# Mutating a nanobody against a Chloroflexota CpXC domain-containing protein

The target was a CpXC domain-containing protein from Chloroflexota, or possibly one domain of it.

Target sequence: MIRVTCFRCRRRFELDPVWVGVELQRQRSRGKSPRHFQAHCPACRAINKISVDEMRKDLEAVSEAIAAALAQQEGAEPAPDSPQPSTAS

Starting nanobody, numbered sequentially along the chain: QVQLVESGGGSVQAGGSLRLSCAASGQVSSIGATGWFRQAPGKEREGVAALRWKYRITYYADSVKGRFTVSLDNAKNTVYLQMNSLKPEDTALYYCAALAIPYVITLDEEYYAYWGQGTQVTVSA

Predicted starting complex, target first:
């Protein structure tokens, strides 16, 4: 897991490396090269920027879970941001 | 505000199956994840399974992997916990809970703001 200390309120919280890894890969598939992940502090809502390089070890530790989640999504339901009246498959 | 209502609890013999439902209402668009927790008599409440609504990422405690499956019916705003190969050790009061931030760890009840009332699951030998 990825540990964060909020820069504003100093609350310690933990990020899910599988979710983060899926989100980063989705951004890369859209042509982006994110160097940071933005995370709201669960206590004060301040946005913390966490270096992708600093998360590399944690992301590698769950790389199979990330790949499985991405593969599931390739055959999955339409994106939640917009309705798709026709089949997306 | 999110309201959660569990259903589907009951009694079953060991080896049997049950499906729990967690129906969400209110500000459902604010839900990042749904988690299932359970508390057996005399024990601390523990995380069992969770699902993040975006990307449908699922998580399981080691004690239930391979036996339990969590899923989301987004049209009904309902998360299901399919429990197969039930054991007497699975006897507990089961709670669903909701969490707004989708990327924090999901089997830690401290992050969950909204809770259902609980539904009892009893597995006899």
């Amino acid at each position: 897991m990825i540990r964060v200390t909020c820069f504003r309120c100093r609350r310690r919280f933990e990020l899910d490396p599988v979710w983060v890894g899926v989100e980063l890969q989705r951004q890369r598939s859209r042509g982006k090269s994110p160097r940071h992940f933005q995370a709201h502090c669960p206590a004060c809502r301040a946005i913390n920027k966490i270096s992708v390089d600093e998360m590399r070890k944690d992301l590698e530790a769950v790389s199979e879970a990330i790949a499985a989640a991405l593969a599931q999504q390739e055959g999955a339901e339409p994106a939640p941001d917009s309705p798709q009246p026709s089949t997306a498959s | 505000q999110v309201q959660l209502v569990e259903s589907g609890g009951g009694s079953v013999q060991a080896g049997g199956s049950l499906r729990l439902s967690c129906a969400a209402s209110g500000q459902v668009s604010s839900i990042g994840a749904t988690g299932w927790f359970r508390q057996a008599p005399g024990k601390e409440r523990e995380g069992v399974a969770a699902l993040r609504w975006k990307y449908r990422i699922t998580y399981y405690a080691d004690s239930v992997k391979g036996r339990f499956t969590v899923s989301l019916d987004n049209a009904k705003n309902t998360v299901y916990l399919q429990m197969n190969s039930l054991k007497p050790e699975d006897t507990a009061l089961y709670y669903c809970a909701a969490l707004a931030i989708p990327y924090v760890i999901t089997l830690d009840e401290e992050y969950y703001a909204y809770w259902g009332q609980g539904t009892q699951v009893t597995v006899s030998a």

The binding outcomes below were computed from predicted structures, and neither was measured.

## Candidate 1: I101Y

The binder with I101Y was expected to bind less avidly than the starting design, which remained the reference. In CDR3, I101 had rested against target P42. The variant could not be placed reliably on the target, so a poor fit for the larger ring was only a guess.

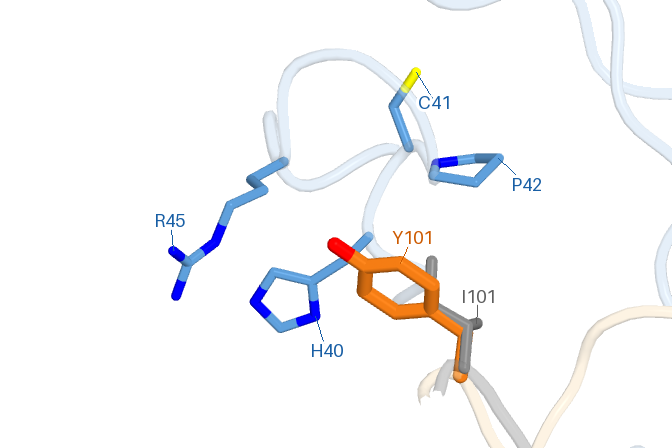
I101Y near target H40, C41, P42 and R45, with the old side chain gray, the new one orange and target residues blue. These views use one predicted model apiece and draw its polar contacts as dashes; the text counts only contacts that most of the models share.

## Candidate 2: Y55F+R56K

My read on Y55F+R56K: probably a large loss in predicted affinity relative to the reference. In CDR2, Y55 had lain against target W19, V22, E23, R26 and Q73, with hydrogen bonds to E23 and, through its backbone, Q73. Binder R56 had only grazed target Q72. Phenylalanine lacks tyrosine's hydroxyl, but without a dependable pose, neither mutation could be singled out. Both were dropped.

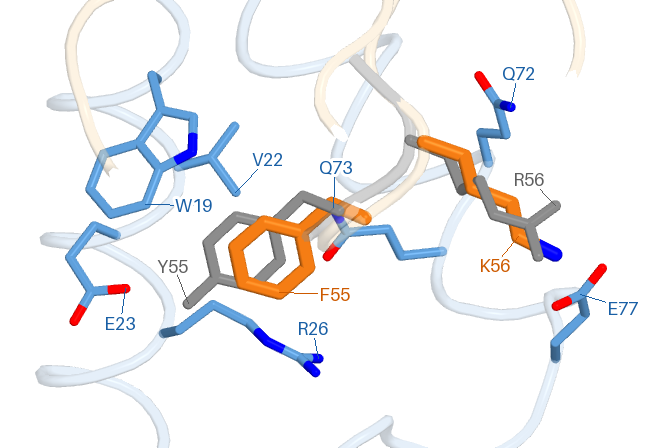
Y55F+R56K laid onto the earlier design's pose, near target W19, E23, R26, Q72 and Q73.

## Candidate 3: G32Y+P102K

So, G32Y+P102K versus the reference: the variant was predicted to bind far tighter. Position 32 in CDR1 made no lasting target contact before or after, and K102 in CDR3 leaned on target W19 as proline had. The binder shifted, however. Its Y111 gained a hydrogen bond to target E14, its D108 approached that same negative charge, and its I57 left target W19. Replacing a glycine and a proline may have changed the loops' preferred shapes, though their effects were not separated. This became the reference.

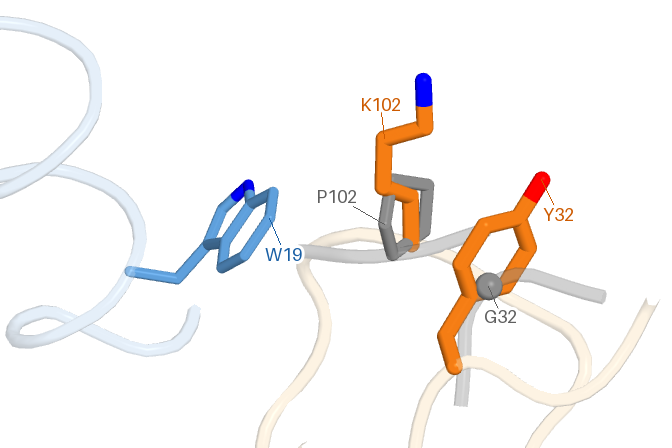
G32Y+P102K shown with target W19.

## Candidate 4: I101T+Y111T

The I101T+Y111T variant's modelled grip on the target was far looser than the reference's. In CDR3, Y111 had sat against target F13 and hydrogen-bonded to the backbone and side chain of E14, while binder I101 had brushed target P42. Neither threonine held a contact, and binder I105 lost target M1. Threonine was probably too short to stand in for tyrosine, although either mutation could have contributed. The pair was discarded.

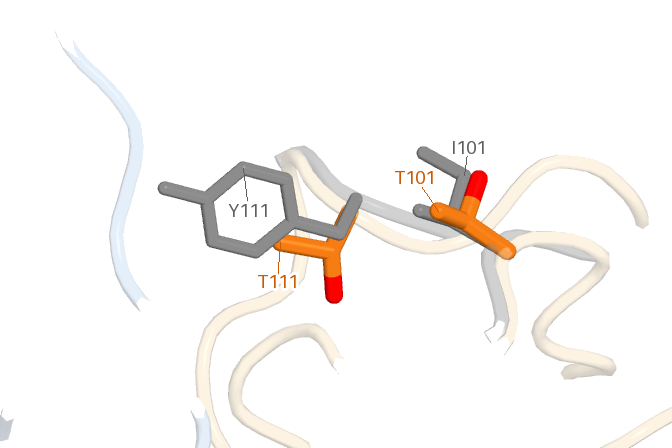
I101T+Y111T with the old binder laid onto the new pose and no target residue close enough to draw.

## Candidate 5: R52Y+I105E

With R52Y+I105E, the complex was predicted to form much less readily, and the reference stood. In CDR2, R52 had contacted target W19 and formed a salt bridge with D16. In CDR3, I105 had nestled against target M1 and E14, pairing backbones with E14. No trustworthy pose emerged. Removing a positive charge and adding a negative one near these acidic target residues was a plausible cause.

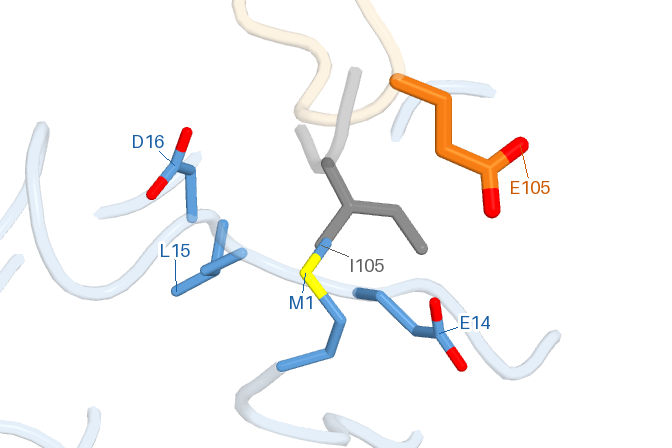
I105E beside target M1, E14, L15 and D16.

## Candidate 6: Y55E+D108H

The binder with Y55E+D108H was expected to bind more avidly than the reference, and replaced it. Binder E55 traded tyrosine's broad contacts, including hydrogen bonds to target E23 and R26, for a salt bridge with R26, while still touching Q73. Binder H108 only skimmed target M1 and E14, but the mutation removed a negative charge beside E14, possibly easing repulsion.

The pose also moved. Binder Y32 and L99 settled onto target W19, and binder I101 onto target H40, while binder R52 and I57 lost target D16 and V18, respectively. The gain could not be assigned to either mutation alone.

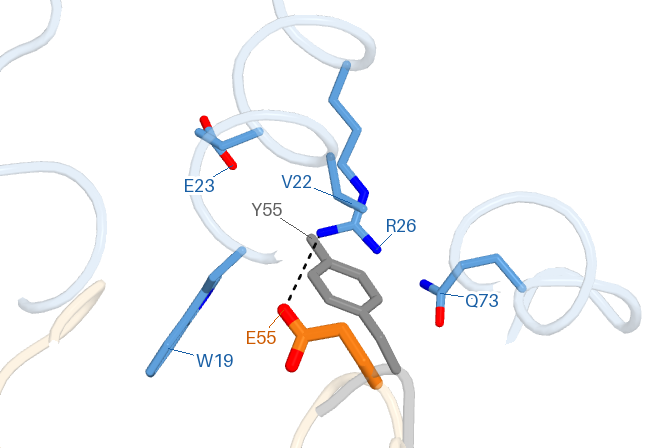
Y55E among target W19, V22, E23, R26 and Q73.

## Candidate 7: L99V

My read on L99V: probably a loss in predicted affinity, so the reference kept its leucine. In CDR3, L99 had reached target W19, whereas V99 made no persistent contact. Valine is one carbon shorter and apparently could not span the gap to the indole ring. A new contact between binder Y59 and target D16 did not make up the difference.

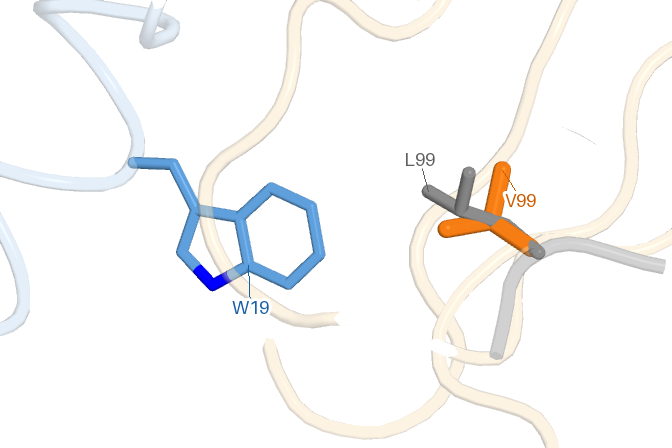
L99V next to target W19.

## Candidate 8: Y103R

Y103R versus the reference: the variant was computed to bind far more weakly, and was set aside. In CDR3, Y103 had fitted against target W19, E23 and F37, with a hydrogen bond between its backbone and that of target D16. Arginine might in principle have paired with E23, but no reliable arrangement was found. A flexible, charged side chain seemed a poor substitute for a ring among aromatic neighbours.

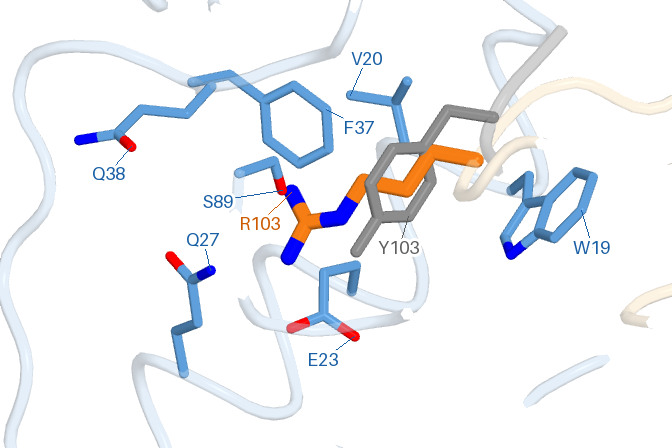
Y103R laid onto the earlier design's pose, near target W19, V20, E23 and F37.

## Candidate 9: E55S+I105M

The E55S+I105M variant's predicted grip was tighter than before, making it the new reference. Binder S55 kept the contact with target Q73 but gave up the salt bridge to R26, which was evidently dispensable here. Binder M105 touched target M1, E14, L15 and D16 just as isoleucine had, and preserved the backbone hydrogen bond to E14. Binder Y59 gained contact with target D16. Flexible methionine may have fitted more comfortably, but the contacts did not clearly explain the pair's advantage.

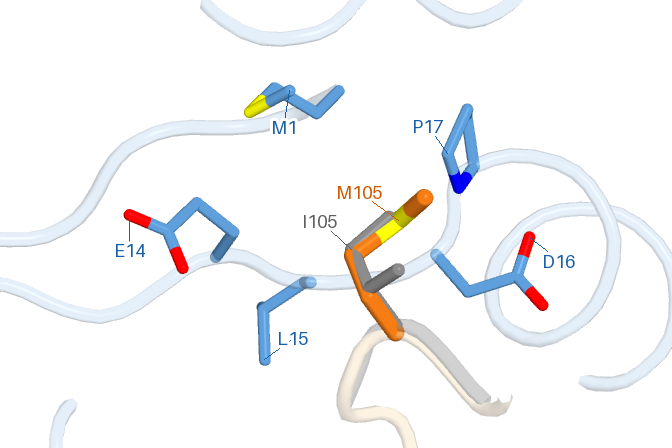
I105M alongside target M1, E14, L15, D16 and P17.

## Candidate 10: I57T+Y103G

After I57T+Y103G, the complex was expected to form far less readily than with the reference. Binder G103 retained the backbone hydrogen bond to target D16 but had no side chain to offer W19, E23 or F37. Position 57 in CDR2 moved from target A69 to V18 as the binder adopted a different pose. The missing ring was a likely factor, though not isolated here, and neither mutation was kept.

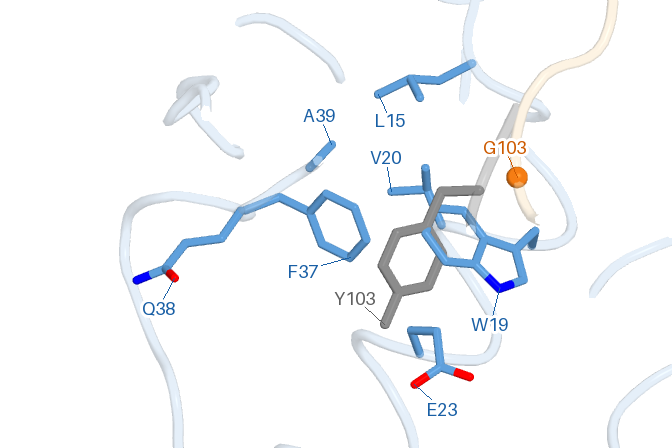
Y103G with target L15, W19, E23, F37 and their neighbours.

## Candidate 11: Y103G+M105L

The binder with Y103G+M105L was predicted to bind much less avidly than the reference, and was dropped. Binder G103 again lacked the ring's contacts, while binder L105 still lay against target M1 and D16 but no longer against E14 or L15. The backbone hydrogen bonds to target D16 and E14 survived in an altered pose, suggesting that backbone pairing alone could not fix the binder's orientation.

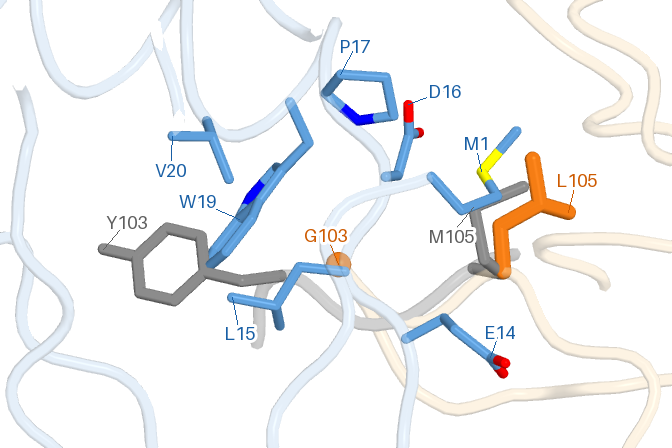
Y103G+M105L near target M1, E14, L15, D16 and W19.

## Candidate 12: I101A+Y103G

My read on I101A+Y103G: probably a steep fall in computed affinity, leaving the reference unchanged. Binder I101 had covered target H40 and P42, and binder Y103 had engaged target W19, E23 and F37. With both side chains cut back, the binder had no convincing placement, perhaps because too little of CDR3's nonpolar surface remained.

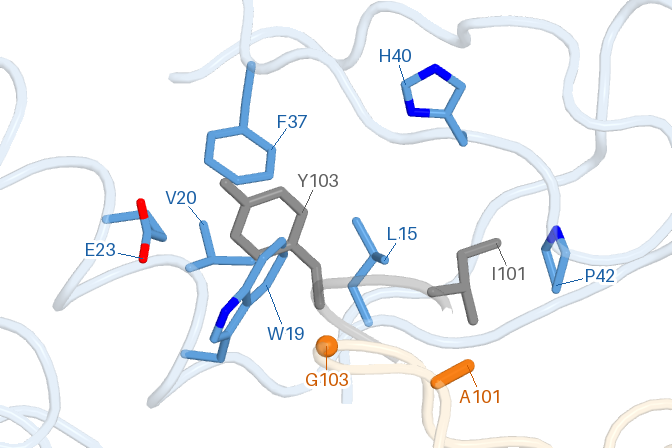
I101A+Y103G with target W19, E23, F37, H40 and P42.

## Candidate 13: R52S+S55Y

R52S+S55Y versus the reference: the variant was modelled as binding far more weakly. Binder S52 lost arginine's contact with target W19 and only grazed D16. The restored binder Y55 met target V18, W19 and A69 in a shifted pose. Binder Y32 gained a hydrogen bond to target D16, binder I57 and Y59 changed partners, and binder L99 came off target W19. The new contacts apparently did not repay those lost, and neither mutation was retained.

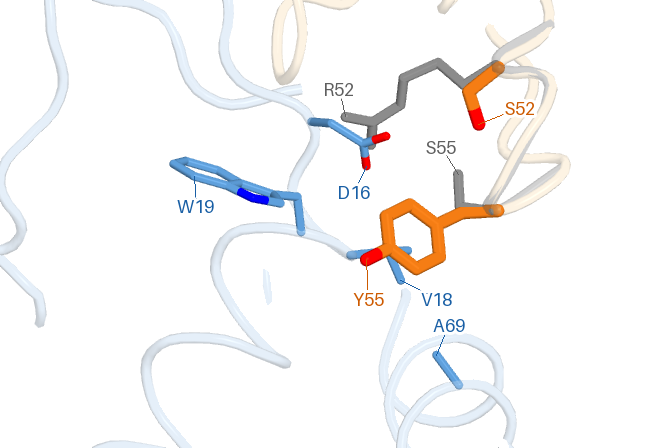
R52S+S55Y with the old binder laid onto the new pose, near target D16, V18, W19 and A69.

## Candidate 14: Y103W+V104Y

The Y103W+V104Y variant's predicted grip was much looser than that of the reference, which stayed in place. Binder Y103 had been seated against target W19, E23 and F37, whereas binder V104 had only lightly touched target E14, L15, D16 and W19. Enlarging both neighbours may have crowded this part of CDR3, but the pose was too uncertain to tell.

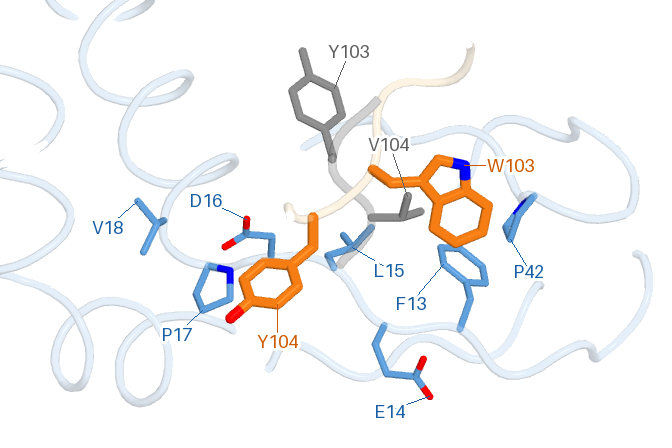
Y103W+V104Y laid onto the earlier design's pose, near target F13, E14, L15, D16 and P42.

## Candidate 15: Y59M+Y111F

With Y59M+Y111F, the complex was computed to form far less readily, so the reference was kept. In CDR2, Y59 had touched and hydrogen-bonded to target D16. Binder Y111 had rested on target F13 and P42 while hydrogen-bonding to E14. Neither replacement carries a hydroxyl, so lost bonds to these acidic residues offered a reasonable explanation, with no reliable pose to confirm it.

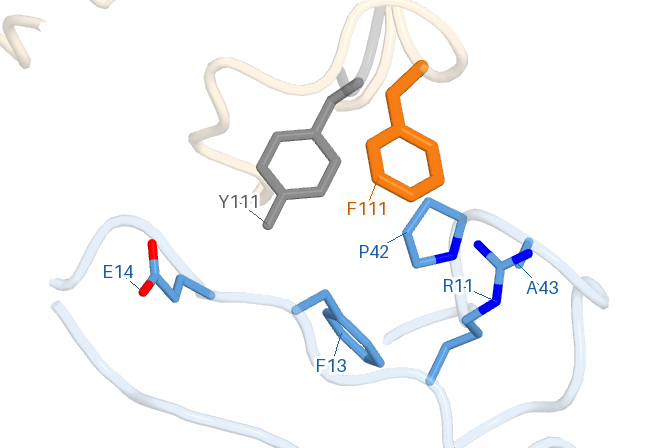
Y111F among target R11, F13, E14, P42 and A43.

## Candidate 16: R52I

The binder with R52I was expected to bind more avidly than the reference, and took its place. Binder R52 had already lost its salt bridge to target D16 and was simply lying against W19. Isoleucine kept that contact, and nearby binder I57 gained target V18 and V22. A compact hydrophobic side chain probably suited this nonpolar helix face better than a charge with no partner on the target.

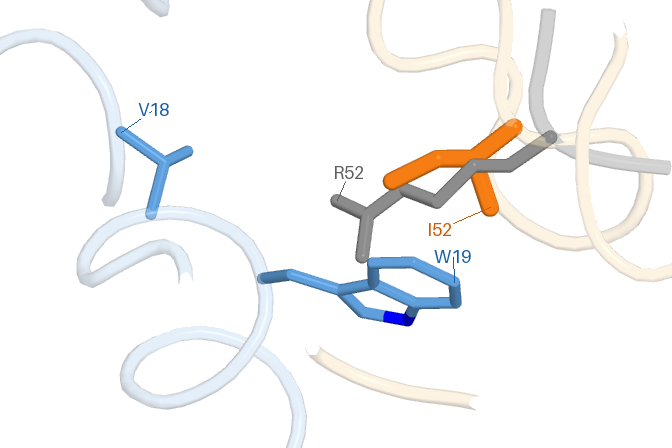
R52I beside target V18 and W19.

## Candidate 17: Y103G

My read on Y103G alone: probably a large loss in predicted affinity against the reference. The backbone hydrogen bond to target D16 persisted, but the ring's contacts with target W19, E23 and F37 vanished. As the binder shifted, its I52 left target W19 and its I57 left target V18. Binder V104 reached target P42 and binder K54 moved away from the like-charged target R26, neither of which compensated. The tyrosine appeared to anchor the pose, and it was kept.

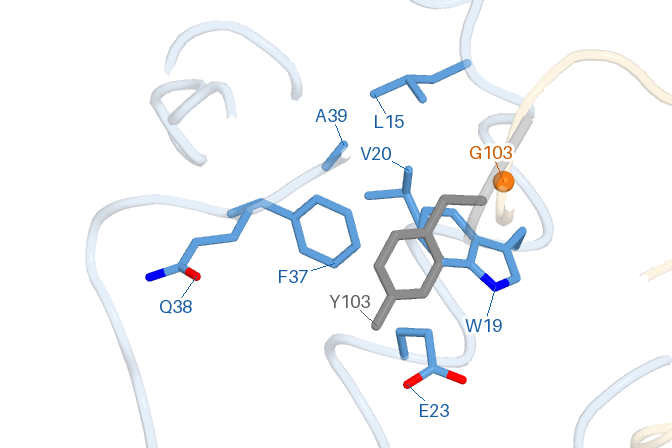
Y103G near target L15, W19, V20, E23 and F37.

## Candidate 18: Y59F+Y111P

Y59F+Y111P versus the reference: the variant was predicted to bind far more weakly, and was discarded. Binder F59 lacked the hydroxyl for a hydrogen bond to target D16. Binder P111 had neither the aromatic ring that had met target F13 and P42 nor a hydroxyl for E14, and might also have distorted CDR3. No dependable pose emerged, and these effects could not be separated.

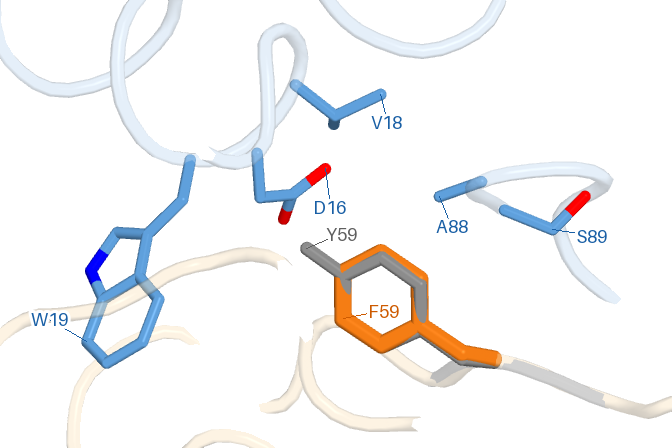
Y59F laid onto the earlier design's pose, near target D16, V18 and W19.

## Candidate 19: Y111V

The Y111V variant's computed grip was far looser than the reference's. Binder V111 still touched target P42 but lost F13 and the hydrogen bonds to E14. The pose shifted, and although binder E110 no longer sat near the like-charged target E14, any relief was insufficient. This site seemed to need tyrosine's combination of reach, ring and hydroxyl, and the mutation was not kept.

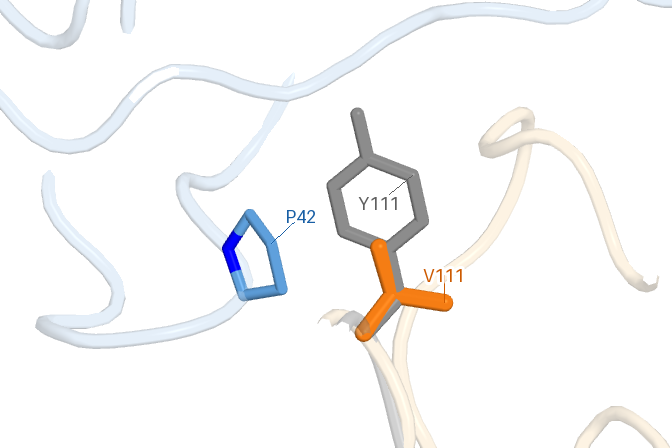
Y111V with the old binder laid onto the new pose, beside target P42.

## The final design

The best design was candidate 16, which differed from the start by G32Y+R52I+Y55S+P102K+I105M+D108H. It was predicted to bind far more tightly than the starting nanobody, with a confidently modelled interface.

Final sequence: QVQLVESGGGSVQAGGSLRLSCAASGQVSSIYATGWFRQAPGKEREGVAALIWKSRITYYADSVKGRFTVSLDNAKNTVYLQMNSLKPEDTALYYCAALAIKYVMTLHEEYYAYWGQGTQVTVSA

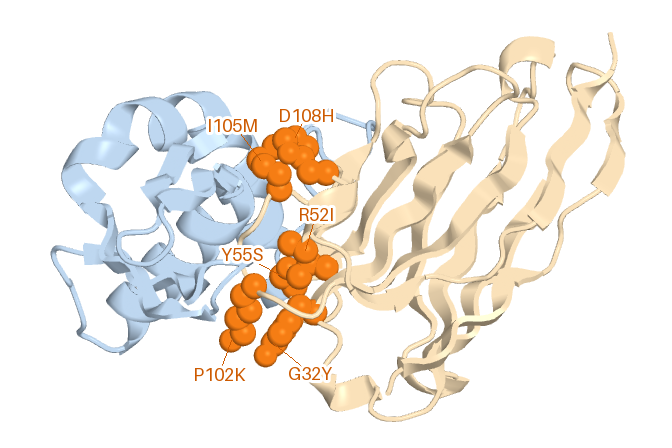
The whole final complex, with the target pale blue, the binder pale orange and the side chains that differ from the start as orange spheres.

## What this target wants from a binder

The predictions favored a CDR3 that paired its backbone with target E14 and D16 and was held in place by tyrosines. Binder Y103 lay against target W19, E23 and F37, while binder Y111 met target F13 and P42 and hydrogen-bonded to E14. Single mutations at either position caused large predicted losses, even when the backbone bond at 103 survived.

They also favored nonpolar surface around target W19, supplied by binder Y32, I52, L99, K102, Y103 and T106. Isoleucine beat an arginine that had lost its salt bridge at 52, and leucine beat the shorter valine at 99. Further hydrophobic contacts came from binder I57 on target V18, V22 and A69, binder I101 on target H40 and P42, and binder M105 on target M1 and L15.

Near the acidic target E14 and D16, the better designs kept a hydrogen-bonding tyrosine at binder 59 and had no negative charge at 105 or 108, while a small serine sufficed at 55 across the interface. These preferences came from paired mutations and were less certain. Like charges remained between binder K54 and target R26 and between binder E110 and target E14, and neither binder residue was mutated.

Overall, the predictions argued against replacing binder Y103 or Y111, shortening L99, or putting a bulky tyrosine at 101. They favored keeping the aromatic anchors and fitting hydrophobic side chains closely around target W19.